This site on an actinomycete alpha/beta hydrolase poses two chemical problems. An exposed β-strand edge offers backbone groups that need hydrogen-bonding partners, while the helices beside it present aromatic and aliphatic side chains that need nonpolar cover. The binder was a 125-residue nanobody, and each chain is numbered sequentially rather than by an antibody scheme. All structures and outcomes were computed, so prediction rather than experiment decided each comparison.

Target: MIQRKDVQFRADGAVQLRGWLFLPDGPGPHPAITMAHGYAAAKEHGLEPFARAFAESGFVVLVHDHRGFGASDGRPRQDVDPWRQIADWRRATSFLESLPEV

Starting nanobody: QVQLVESGGGLVQAGGSLRLACIASGRLSDNYMTAWFRQAPGKEREFVAAIDRSGGRTYYGESVKGRFTISRDNAKNTVYLQMNRLKPEDTAVYFCAAMDIDPSGKILILEPAFWGQGTQVTVSS

Backbone model:
């Protein structure tokens, strides 16, 4: 069973984004996927089973909470800031690219 | 605004074939990915296959590689899953999902947007 690891990475404005990292079995390098909680996902499906399915297929998967949501920093809560979210996606991809498994 | 409808499920004997279809109602952009997942009773949801639009890339779960083929008919806004050499272990509810994708080299940014209701596939021994 692939282990869910808690991770965090720094984003703009002294904000830490937090989430889960799923590492596939076997030697790398692996392709990678990044996803986020916080809006627009159908709540009955959740992202964890989805992330595990991709990881079991050989992807490194990062699921973070968007700034202002869940375990991630950010104020005001539940506020959507599209420009900062664009930058946050770039930070998430940079985090993944830094991993030896990717 | 977008609805996904799965079809093509049913009962089939081991060794047989089925073709599932995922029909999107409404507009999906050229940069979306369509994926199939399945869930057997008492088990976690398993990735089956995915196809992107812009690159023509396909992805398969290890348990189905070589037996299943995912394809797309853009004129019909439909993604197909051809399932050959079916085994009892393939019995599950099969779901399609549409996901916005933003490829950046090796990193895929996936935002799941829509899920279908699922279609039952039962493979008897």

In the starting model, binder CDR3 residues K106, L108 and L110 paired through their backbone with target strand residues A32 and T34. Binder I107 and I109 faced the target helix carrying W89 and T93, while binder F37 and M99 lay against target F50 on another helix.

## Variant 1: M33L

Binder M33, in CDR1, had no consistent contact with the target. The leucine variant came out ahead in the prediction and became the best design so far. L33 reached target F50, suggesting that a compact, branched side chain settled against this ring more readily than flexible methionine.

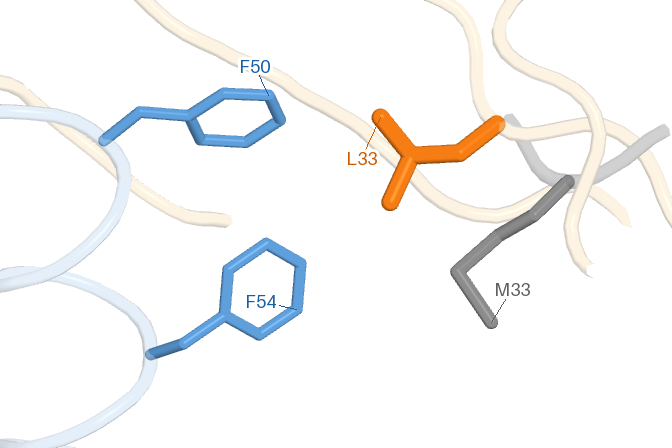
M33L near target F50 and F54, with the old side chain gray, the new one orange and target residues blue. These views use one predicted model apiece and draw its polar contacts as dashes; the discussion ignores those that don't recur across predictions.

## Variant 2: Y59G

Binder Y59, in CDR2, rested on target A53 and F54. The calculation strongly disfavored glycine, and Y59 was kept. No reliable binding arrangement emerged, probably because removing the ring uncovered this nonpolar stretch of helix.

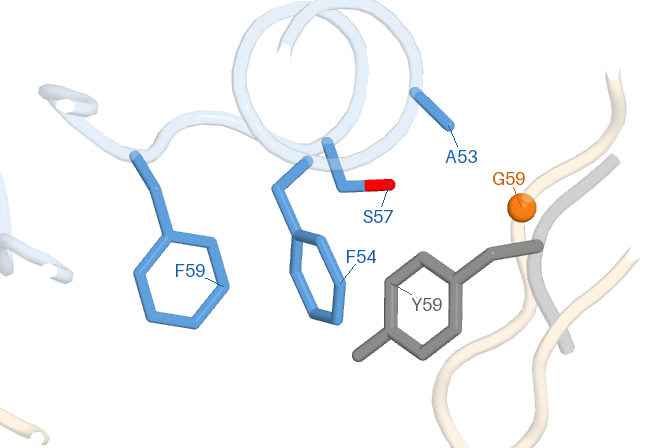
Y59G with target A53, F54, S57 and F59.

## Variant 3: M99G

Binder M99, near the start of CDR3, contacted target F50. Its replacement with glycine was far inferior by the score and was discarded. The complex could not be modelled confidently. Glycine presumably left a gap beside F50 and may also have loosened the loop.

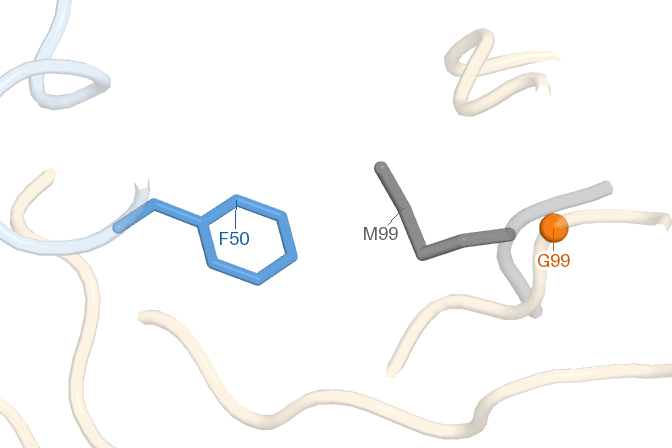
M99G laid onto the earlier design's pose, beside target F50.

## Variant 4: I107Y

Binder I107, in CDR3, lay between target strand residue A32 and helix residues T93, L96 and E97. Tyrosine was expected to reduce affinity greatly, so isoleucine stayed. The model found no dependable placement for the binder, suggesting that this groove could not accommodate a long, rigid ring.

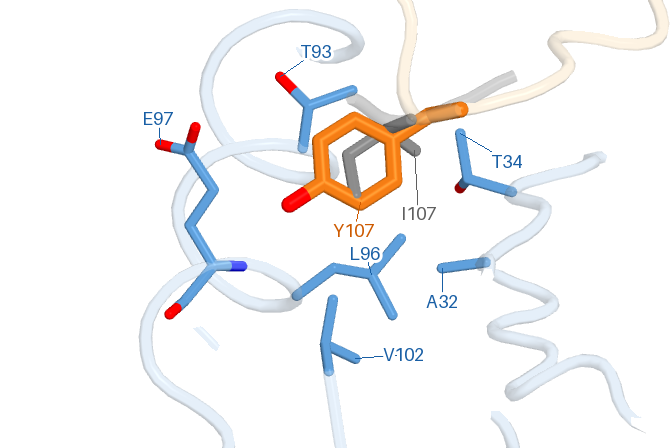
I107Y with target A32, T34, T93, L96, E97 and V102.

## Variant 5: M99Y

Binder M99, the CDR3 contact with target F50, was next changed to tyrosine. This variant was superior by the score and became the best design so far, carrying M33L + M99Y. Y99 still met F50. Binder F47, R57 and Y59 gained contacts with target A53, F59 and S57, respectively, while binder E111 left target W89. Tyrosine may have seated the binder better along the helix.

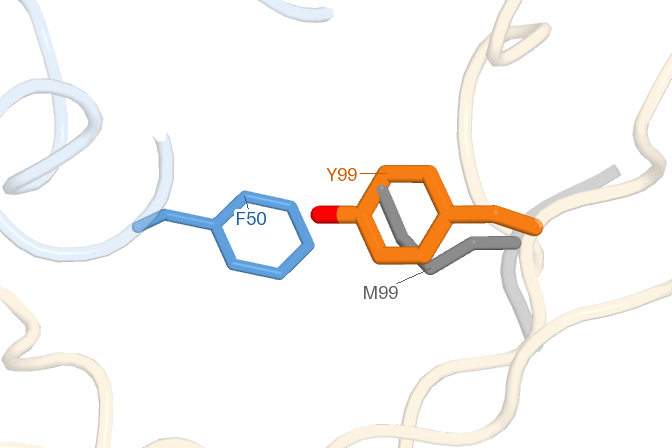
M99Y beside target F50.

## Variant 6: Y59F + S104T + I109V

Binder Y59 covered target A53, F54 and S57. In CDR3, S104 grazed target T93 and E97, and I109 contacted target T34, W89 and T93. The combination came out behind in the prediction and was dropped. Phenylalanine kept the tyrosine's partners, but T104 made no lasting contact and V109 no longer reached T93. The shorter valine may have underfilled its site, although no replacement was tested alone.

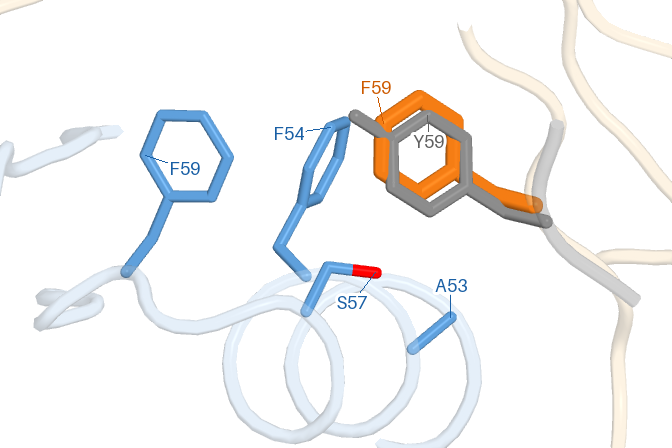
Y59F with target A53, F54, S57 and F59.

## Variant 7: S104T + K106G + L108F

Binder S104 lightly touched target T93 and E97, and K106 hydrogen-bonded to the backbone of target V102. Binder L108 paired with target A32 and T34 and leaned on target I33. This set was heavily disfavored by the calculation and was not retained. F108 preserved the pairing and added target F59, but T104 had no stable partner and G106 only brushed target A32. The salt bridge from binder K65 to target E56 also disappeared. Losing the lysine's anchor plausibly contributed.

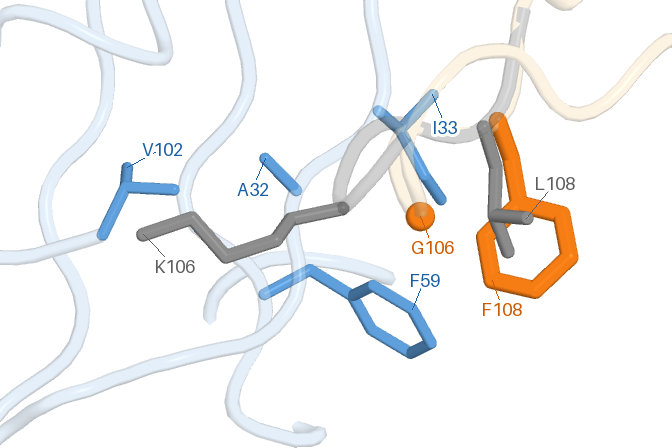
L108F and K106G with target A32, I33, F59 and V102.

## Variant 8: L108F

Binder L108, paired with the target strand and touching its I33, was replaced alone. The variant fell far behind in the prediction and was set aside. F108 kept both backbone partners but exchanged target I33 for F59. Binder K106 gained a backbone bond to target A32, while binder I107 lost target T34. The larger ring may have shifted the loop, though these contacts do not readily explain so large a decline.

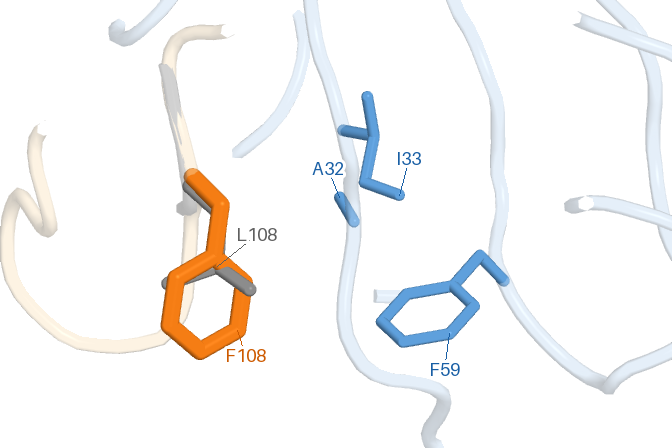
L108F with target A32, I33 and F59.

## Variant 9: Y99S + G105L + I109M

Within CDR3, Y99 met target F50, G105 skimmed target E97, and I109 lay against target T34, W89 and T93. Together the replacements were expected to reduce affinity sharply, and none was kept. No credible complex was predicted. Lost cover over F50, a constrained glycine turn or a poorly fitting methionine could each have been responsible.

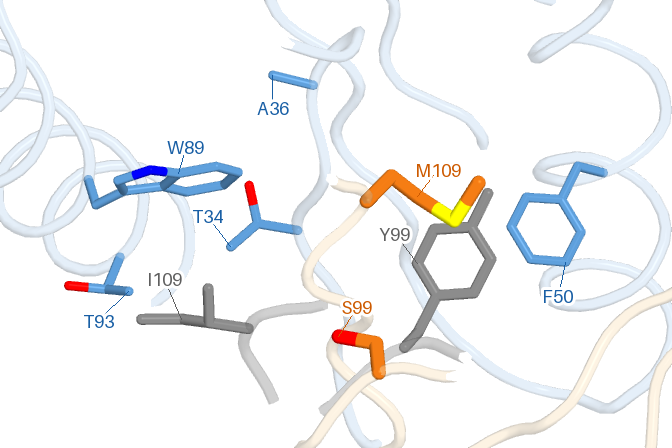
I109M and Y99S laid onto the earlier design's pose, with target T34, A36, F50, W89 and T93.

## Variant 10: K106Q

Binder K106 donated a hydrogen bond to the backbone of target loop residue V102. Glutamine was markedly inferior by the score, and lysine remained. Q106 only grazed target A32 and V102, and binder I107 lost target T34. The shorter, neutral amide was probably a poor substitute for a long cationic donor.

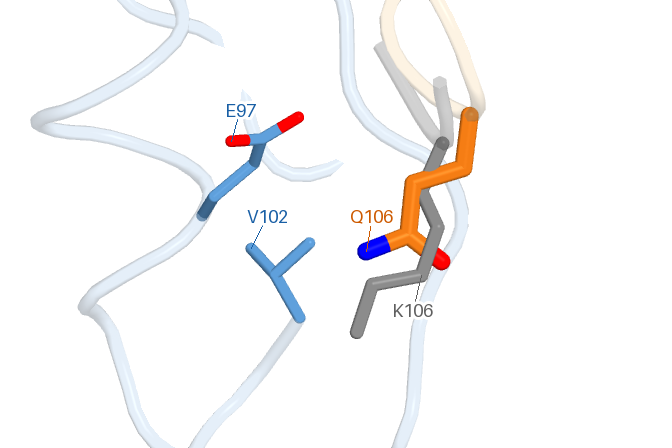
K106Q with target E97 and V102.

## Variant 11: R57K + I107L + I109V

Binder R57, in CDR2, hydrogen-bonded to the backbone of target S57 and lay on target F59. Binder I107 contacted target A32, T34, T93, L96 and E97, and I109 contacted target T34, W89 and T93. The calculation strongly disfavored this combination, which was discarded. K57 made no persistent contact, L107 kept only A32 and T93, and V109 lost T93. Although chemically conservative, all three replacements thinned the interface, and their costs may have accumulated.

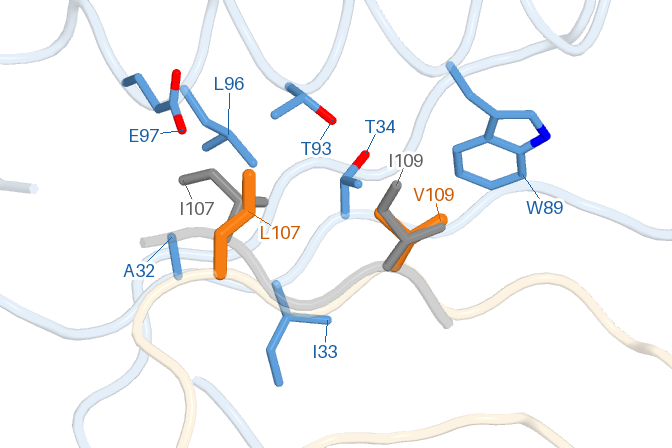
I107L and I109V with target A32, I33, T34, W89, T93, L96 and E97.

## Variant 12: L33V + Y59L + L108F

Binder L33 touched target F50 and F54, Y59 covered target A53, F54 and S57, and L108 paired with the strand beside target I33. The variant came out far behind in the prediction and was not pursued. Its binding mode was unresolved. Two smaller side chains may have exposed the helix, but L108F had already been costly alone.

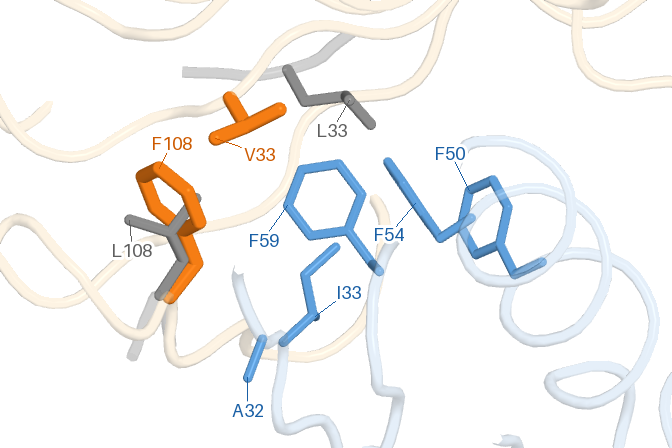
L108F and L33V with target A32, I33, F50, F54 and F59.

## Variant 13: L108P

Binder L108 formed backbone hydrogen bonds with target A32 and T34 and contacted target I33. Proline was expected to reduce affinity substantially, so leucine stayed. P108 retained I33 and the T34 bond but lost the A32 bond. Proline lacks an amide hydrogen, which likely explains the interrupted strand pairing.

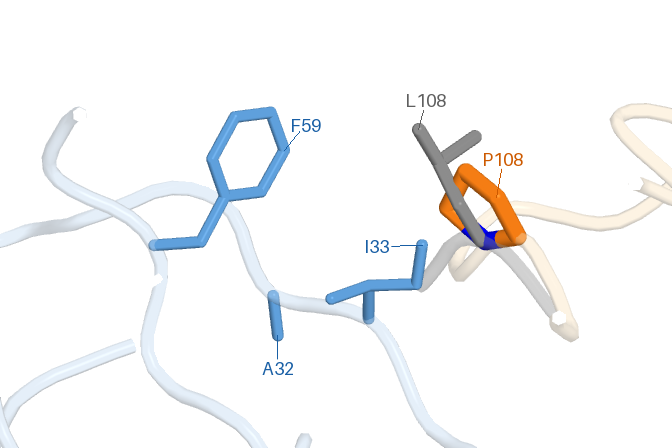
L108P with target A32, I33 and F59.

## Variant 14: Y99F

This replacement removed the hydroxyl from binder Y99, whose side chain lay on target F50. The result was far inferior by the score, and tyrosine was retained. F99 still touched F50, but binder L33, Y59 and I107 lost target F50, A53 and T34, respectively, while some contacts formed elsewhere. The hydroxyl may have helped position the binder, but no target partner for it was identified.

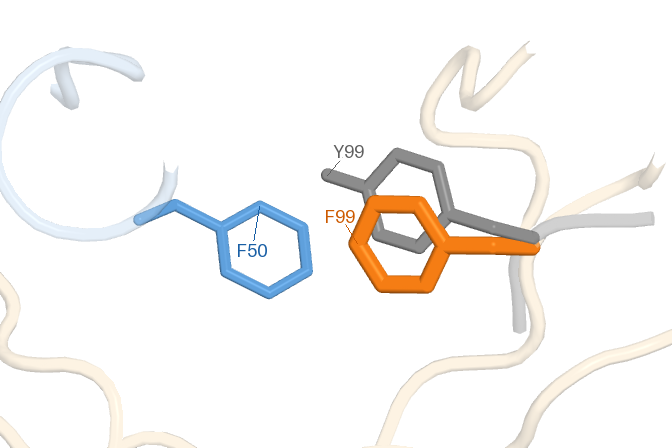
Y99F beside target F50.

## Variant 15: K106R + L108F + E111T

Binder K106 bonded to the backbone of target V102, L108 paired with target A32 and T34 beside I33, and E111, in CDR3, lacked a regular partner. This combination was favored by the calculation and became the best design so far, joining M33L + M99Y.

R106 kept the V102 bond, contacted target P29 and paired with A32. F108 kept its backbone bonds and moved onto target F59, while T111 reached target W89. Binder A50 and L110 gained target F50 and I33, respectively, although a few other contacts lapsed. Since L108F alone had been strongly disfavored, the gain presumably depended on arginine, threonine or both, whose effects were not separated.

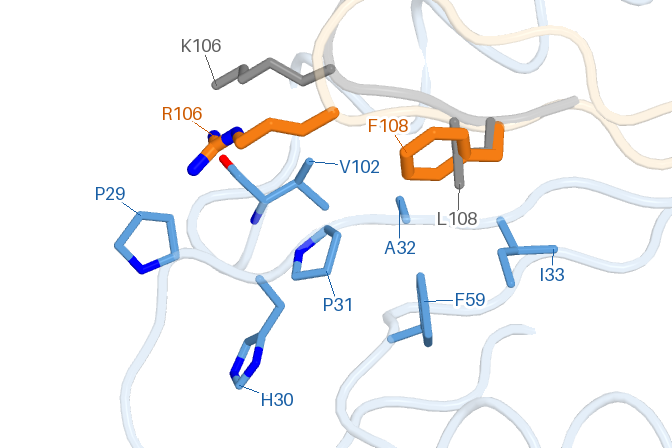
L108F and K106R with target P29, H30, P31, A32, I33, F59 and V102.

## Variant 16: R57K + Y99W + L110I

Binder R57 now only brushed target S57 and F59, and Y99 contacted target F50. Binder L110, in CDR3, paired with target T34 and touched target I33 and F54. The variant trailed far behind in the prediction and was dropped. Neither K57 nor W99 held a contact, and I110 lost F54. Binder L33 and A50 also left target F50. Tryptophan's bulk or isoleucine's different branching may have disturbed the fit around the two target rings.

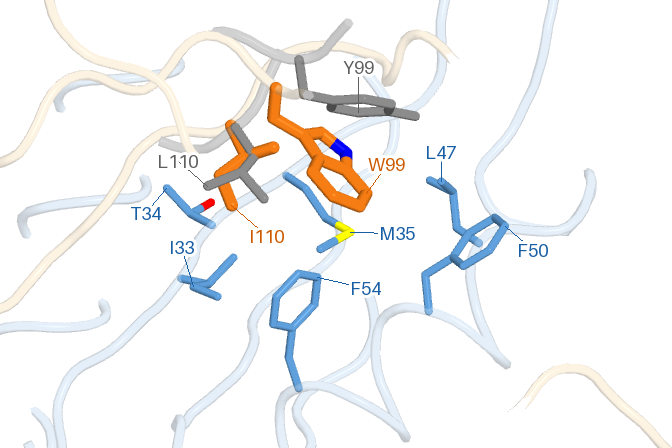
L110I and Y99W with target I33, T34, M35, L47, F50 and F54.

## Variant 17: Y59M + I109F + L110I

Binder Y59 lay on target A53, F54 and S57, I109 on target T34, W89 and T93, and L110 on target I33 and F54 while pairing with T34. These replacements were heavily disfavored by the calculation and were not adopted. The binder had no well-defined position. All three new residues were nonpolar, suggesting that shape mattered here, though the cause could not be isolated.

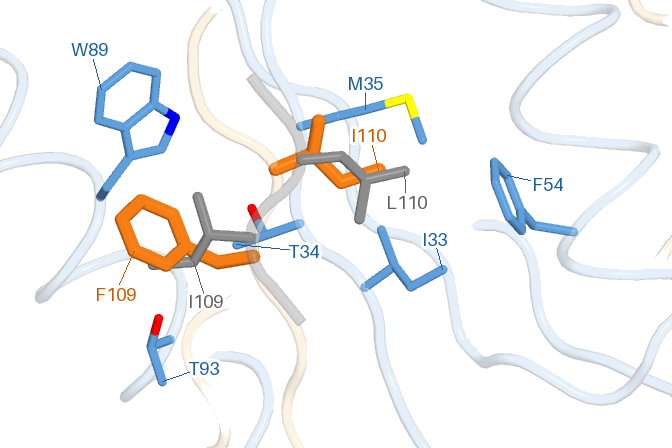
L110I and I109F with target I33, T34, M35, F54, W89 and T93.

## Variant 18: L33Q

Binder L33 bridged target F50 and F54. Glutamine was expected to reduce affinity greatly, and leucine was kept. Q33 touched only F54, and binder A50 also lost target F50. A polar amide was probably ill suited to this aromatic patch.

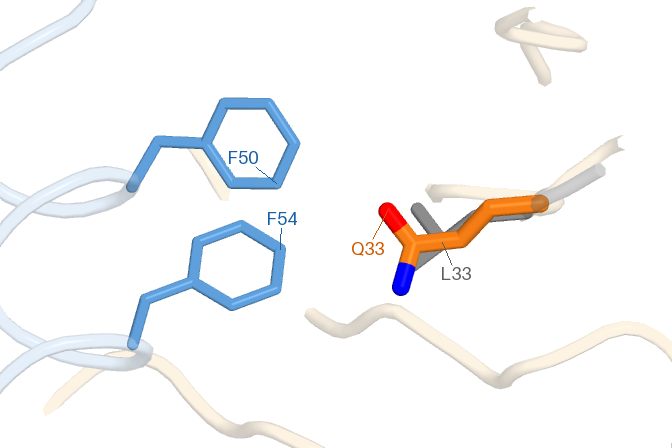
L33Q with target F50 and F54.

## The final design

The best design overall was variant 15, carrying M33L + M99Y + K106R + L108F + E111T. It was far superior to the starting nanobody by the score, and its interface was predicted with confidence.

Final nanobody: QVQLVESGGGLVQAGGSLRLACIASGRLSDNYLTAWFRQAPGKEREFVAAIDRSGGRTYYGESVKGRFTISRDNAKNTVYLQMNRLKPEDTAVYFCAAYDIDPSGRIFILTPAFWGQGTQVTVSS

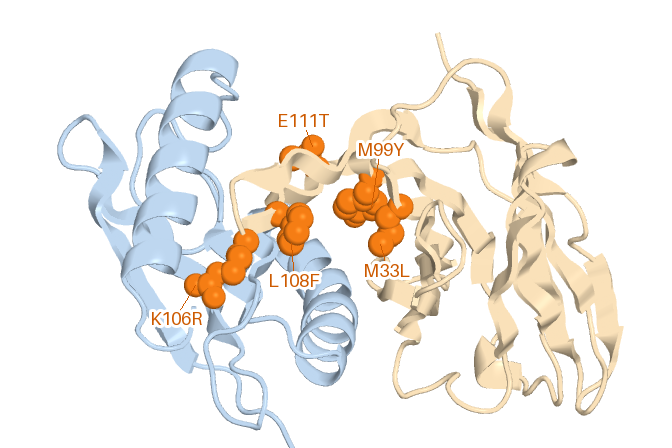
The whole final complex, with the target pale blue, the binder pale orange and side chains that differ from the start as orange spheres.

## What the predictions favored

The predictions favored a CDR3 strand paired with target A32 and T34 through binder positions 106, 108 and 110. A long basic residue at 106 reached the backbone of target V102. Isoleucines at 107 and 109 fitted against the target helix bearing W89, T93 and L96, and leucine at 110 met target I33 and F54. Phenylalanine at 108 was favored only alongside R106 and T111.

On the other helix, target F50, A53 and F54 were best covered by binder leucine at 33 and tyrosines at 59 and 99, supported by framework F37 and F47. Binder K65 added a salt bridge to target E56 at the rim.

The calculations argued against glycine at binder 59 or 99, glutamine at 33 or 106, tyrosine at 107 and proline at 108. Even phenylalanine at 99 was strongly disfavored, so this site appeared to require closely matched side chains as well as nonpolar surface.